Engineer: The target is a methylated-DNA--[protein]-cysteine S-methyltransferase from Pseudomonadota: MKTLSTATFKYDFRAPGSQVEGPVRYAIGQTVLGKVLVARSQRGVCAIFLGEDEPALRDQLIAEFPDAETRADQALLARELNQVVGFIDKDTAEGVINLDIGGTAFEQKVWHALCGIPAGKTRSYGDVARDLGVPEAVRAVAGACAANVLAIAIPCHRVVRRDGSISGYRWGVERKRALLAGEAGAEPAA

The starting minibinder is: MSEEEKAMLKALKAYRKALKDASENAKAIIAIFNAFMDFLRKNFPDFFSDDDDDFIDAFFKLYRLQ

Where do they meet?

Analyst: Binder helix 2 lies against target F106, A137, R139 and A140. Helix 3 covers the target's A142, C145, A146 and G168–W171 loop, and pairs aspartates with its R139 and R161. Nothing here is measured: structures and outcomes alike are computed predictions.

Engineer: With that as the baseline, what does I30L/Y63A do?

Analyst: Predicted affinity falls sharply. In helix 2, L30 trades target E136 for F106. In helix 3, Y63 covered target A146, A147 and R170, whereas alanine only grazes A146. The binder also shifts. Losing the ring is a plausible cause, but neither change is isolated.

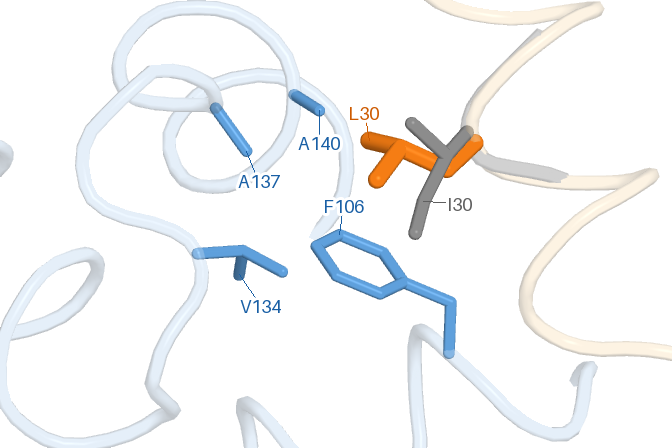
I30L near target F106, V134, A137 and A140, with the old binder laid onto the new pose (old side chain gray, new orange, target blue). Dashes in these pictures mark polar contacts in a single prediction; the text goes by what most predictions agree on, which may be fewer bonds.

Engineer: And F33M, in helix 2?

Analyst: The modelled interface deteriorates. Methionine touches target R139 and A140 just as phenylalanine did. A flexible chain may fill that space less well in this setting, though the contacts don't establish it.

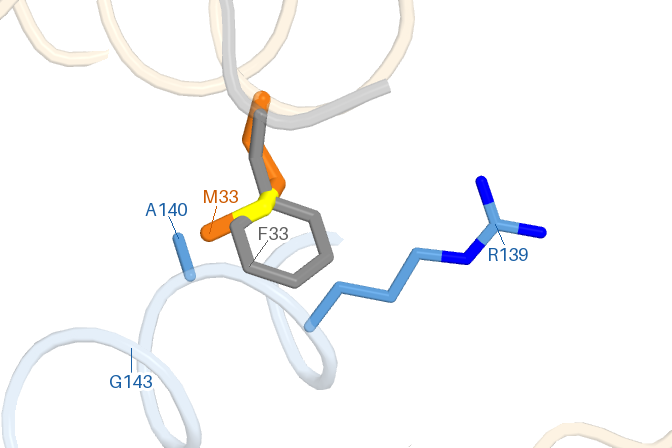
F33M beside target R139, A140 and G143.

Engineer: What about F33Y/Y63F?

Analyst: It is predicted to diminish binding greatly. Y33 leaves target R139 for F106 and G143 while keeping A140, and F63 retains the tyrosine's partners. That casts suspicion on the added hydroxyl at 33, without proving it responsible.

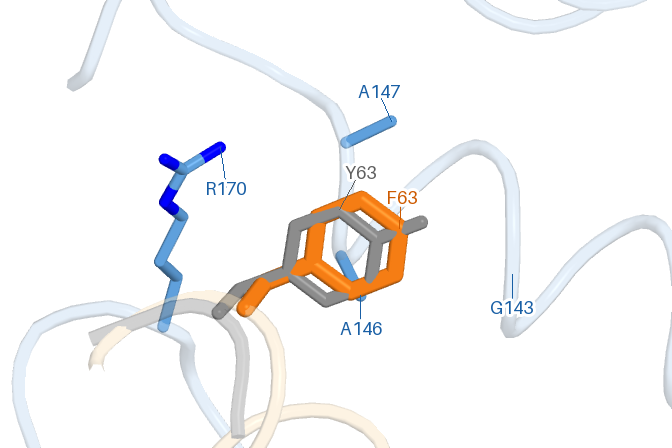
Y63F with target G143, A146, A147 and R170.

Engineer: How does D53E fare, in helix 3?

Analyst: Predicted affinity falls steeply. The salt bridge to target R161 survives, but binder K20, E24 and A26 lose distant contacts. The extra methylene may force the binder to sit differently.

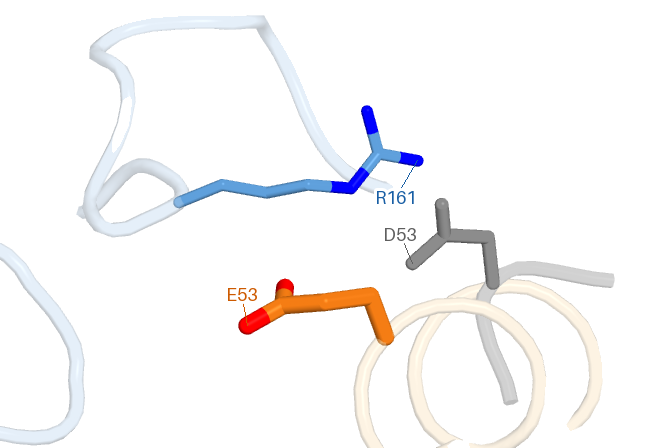
D53E beside target R161.

Engineer: And A26E, early in helix 2?

Analyst: The modelled interface deteriorates. Alanine touched target V134; glutamate instead meets F106 and forms a salt bridge with K109. Binder E24, I30 and R64 each lose a contact, which may outweigh that gain here.

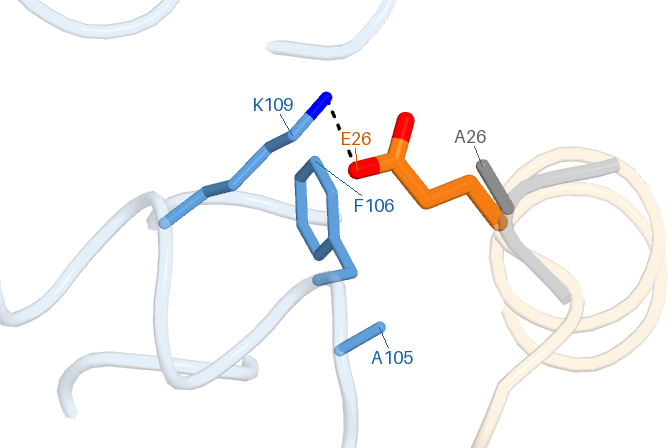
A26E near target A105, F106 and K109, with the old binder laid onto the new pose.

Engineer: What happens with D53E/R64H?

Analyst: Predicted affinity falls heavily. E53 gives up the salt bridge to target R161 and hydrogen-bonds to R162's backbone. In helix 3, H64 keeps arginine's contacts with target R170 and W171 and adds a backbone hydrogen bond. The binder shifts, and since D53E is costly alone, histidine's effect is unclear.

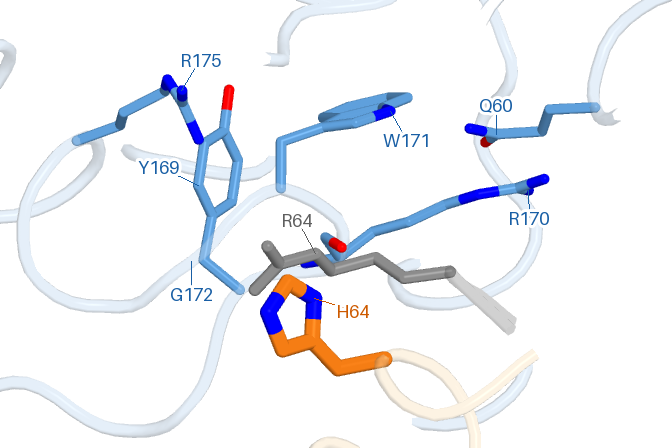
R64H among target Q60, Y169, R170, W171, G172 and R175.

Engineer: And S23Q/D53E?

Analyst: The modelled interface deteriorates badly. Loop position 23 only brushes target A105 and F106 with either side chain. E53 still pairs with target R161 but no longer rests against it. These three variants suggest that length matters at 53 as well as charge.

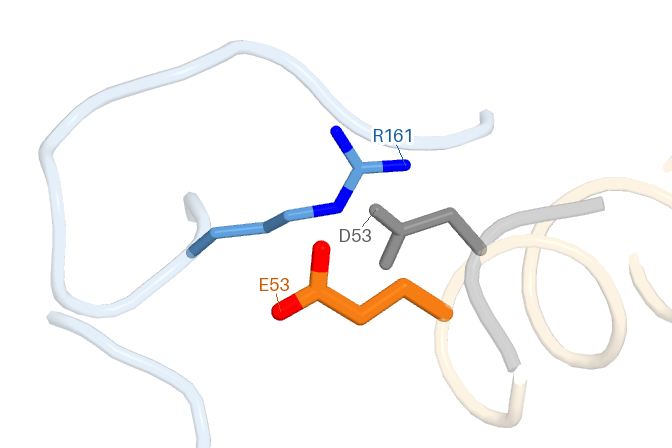
D53E next to target R161.

Engineer: What does I29A/Q66R do?

Analyst: It is predicted to boost binding and becomes the baseline. A29, in helix 2, still touches target F106. At the binder's tail, R66 turns a hydrogen bond with target E64 into a salt bridge, despite target R170's positive charge nearby. Binder R16 switches from target E64 to E107, and S23 gains a backbone hydrogen bond with target A105. Either change could be responsible.

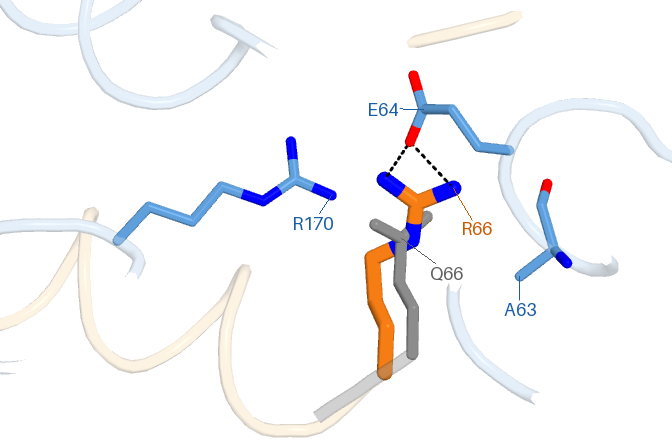
Q66R with target A63, E64 and R170.

Engineer: And A26P on that baseline?

Analyst: Predicted affinity rises, so proline is kept. Alanine here already touches target F106 and K109, and proline adds A105. Proline suits a helix's first turn and may stiffen it while offering more nonpolar surface.

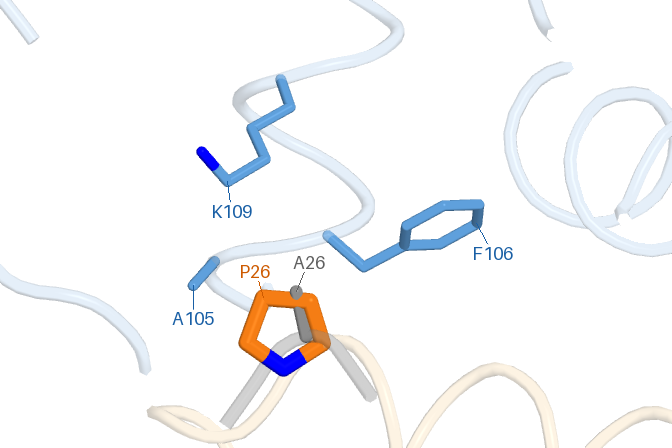
A26P against target A105, F106 and K109.

Engineer: What about F33M/M37S, both in helix 2?

Analyst: The modelled interface improves, and both are carried forward. M33 keeps target R139 and A140 but drops G143. S37 replaces methionine's packing against R139 with a hydrogen bond, and binder D50 and D51 engage target R139 and R162. F33M alone was unfavorable earlier, so its effect seems to depend on serine or the intervening changes.

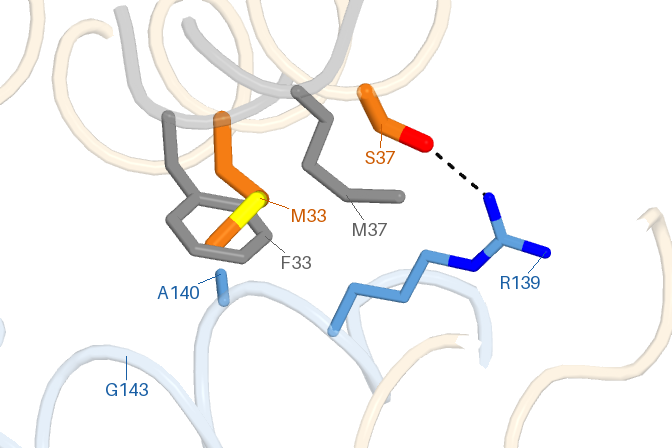
F33M/M37S with target R139, A140 and G143.

Engineer: How does Y15E/A29R come out?

Analyst: Predicted affinity falls a long way. Y15, in helix 1, only skimmed target G143, and glutamate makes no lasting contact. R29 still touches target F106. The contacts explain little; a bulky charge may suit that spot poorly, or Y15 may support the binder's fold.

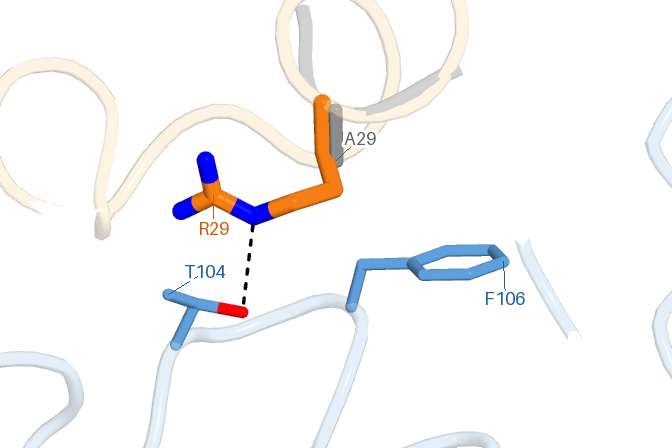
A29R near target T104 and F106.

Engineer: And A29V/F60V?

Analyst: It is predicted to diminish binding. V29 stays on target F106, though binder P26 loses it. In helix 3, V60 keeps target Y169 and R170 but cannot reach C145, A146 or G168 as phenylalanine did. Underfilling that patch is a likely cost, though the changes aren't separated.

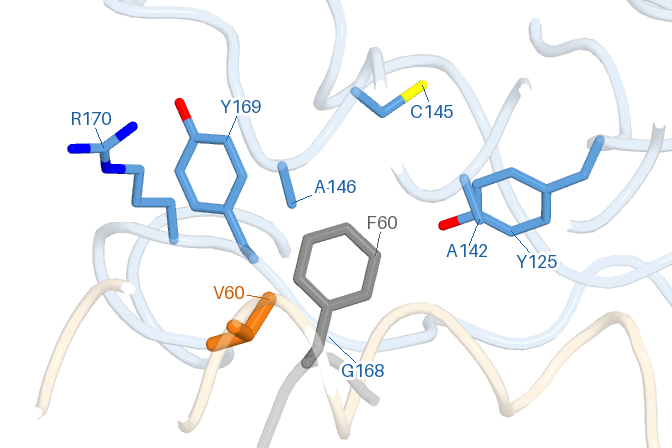
F60V among target Y125, A142, C145, A146, G168, Y169 and R170.

Engineer: What about D50Q/Y63W?

Analyst: Predicted affinity holds about level, so the baseline stays. Loop position 50 loses its backbone hydrogen bond to target R139. W63 keeps target A146 and trades R170 for A147. Both seem tolerated, unless their effects cancel.

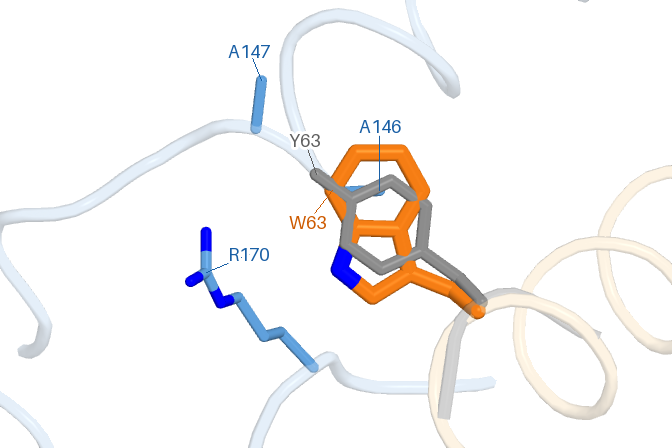
Y63W beside target A146, A147 and R170.

Engineer: And P26E/R64Q?

Analyst: The modelled interface is essentially unchanged, and neither is kept. E26 retains target A105 and F106 and forms a salt bridge with K109. Q64 loses target G172 but preserves the hydrogen bond to R170's backbone. Glutamate at 26 was unfavorable in the starting design, so context apparently matters.

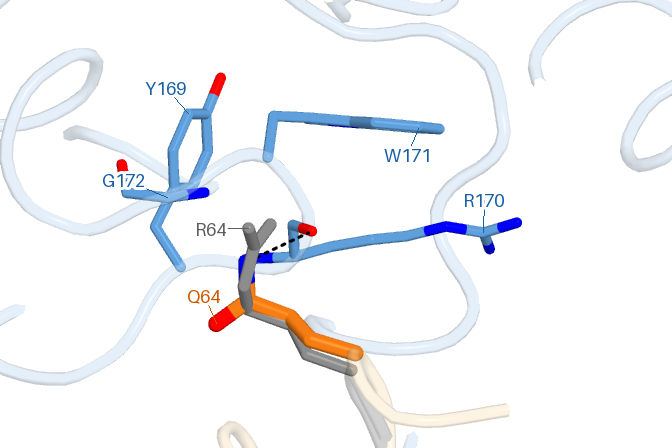
R64Q with target Y169, R170, W171 and G172.

Engineer: What does Y63F do alone?

Analyst: Predicted affinity barely moves, and tyrosine stays. Both rings lie against target A146 and R170, so the hydroxyl looks dispensable. That points further toward F33Y in the earlier pair, although the baseline differed.

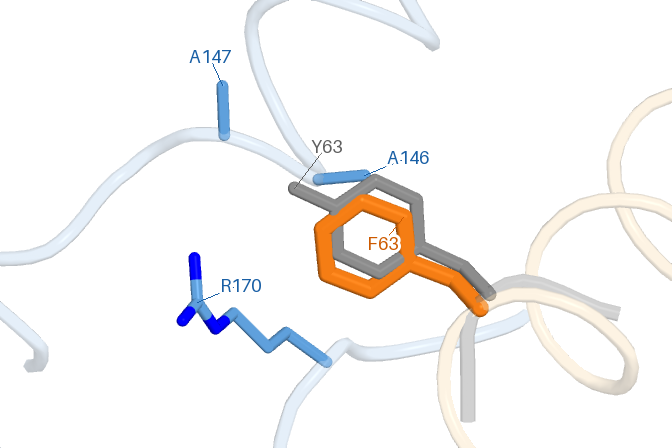
Y63F against target A146, A147 and R170.

Engineer: And R16H/D57E?

Analyst: The modelled interface is much the same. In helix 1, H16 loses arginine's salt bridge to target E64, and binder R66 loses its own. In helix 3, E57 keeps target S167 and adds a salt bridge to R161. Gains and losses may balance, and the baseline stands.

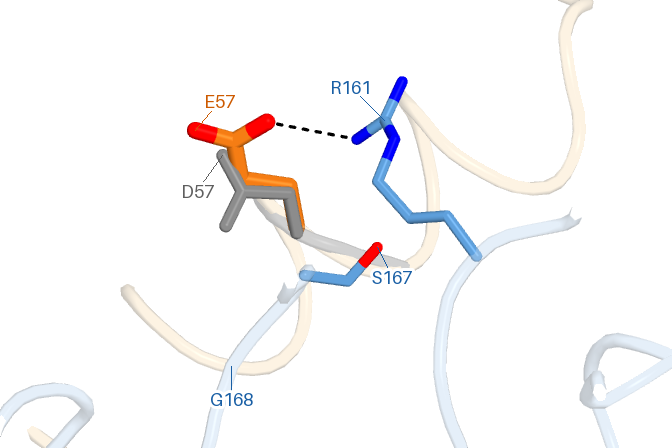
D57E near target R161, S167 and G168.

Engineer: Which design is best overall?

Analyst: The one carrying A26P/I29A/F33M/M37S/Q66R, with a confidently modelled interface and predicted affinity far above the start: MSEEEKAMLKALKAYRKALKDASENPKAAIAIMNAFSDFLRKNFPDFFSDDDDDFIDAFFKLYRLR

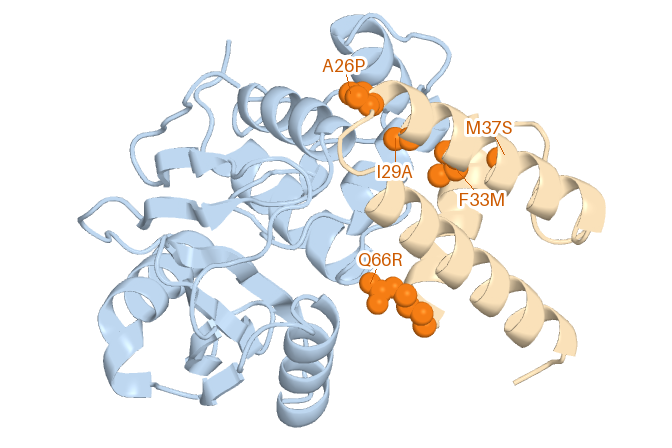
The final complex, with the target pale blue, the binder pale orange and side chains differing from the start as orange spheres.

Engineer: So what does this target want from a binder?

Analyst: The predictions favor nonpolar cover on two patches. Around target F106, that means proline at binder 26, with alanine at 29 and isoleucine at 30. Around target A146 and R170, it means phenylalanine at 60 and an aromatic ring at 63, where the particular ring seems to matter little.

Between them, target R139, R161 and R162 pair with the aspartates at binder 51–54, and R139 also takes M33 together with S37. Arginine at 66 complements target E64, though its benefit isn't isolated.

The clearest thing to avoid is glutamate at 53. On evidence from paired changes only, the predictions also disfavor shrinking 60 or 63, tyrosine at 33, and Y15E/A29R. A new salt bridge does not by itself guarantee a better modelled interface.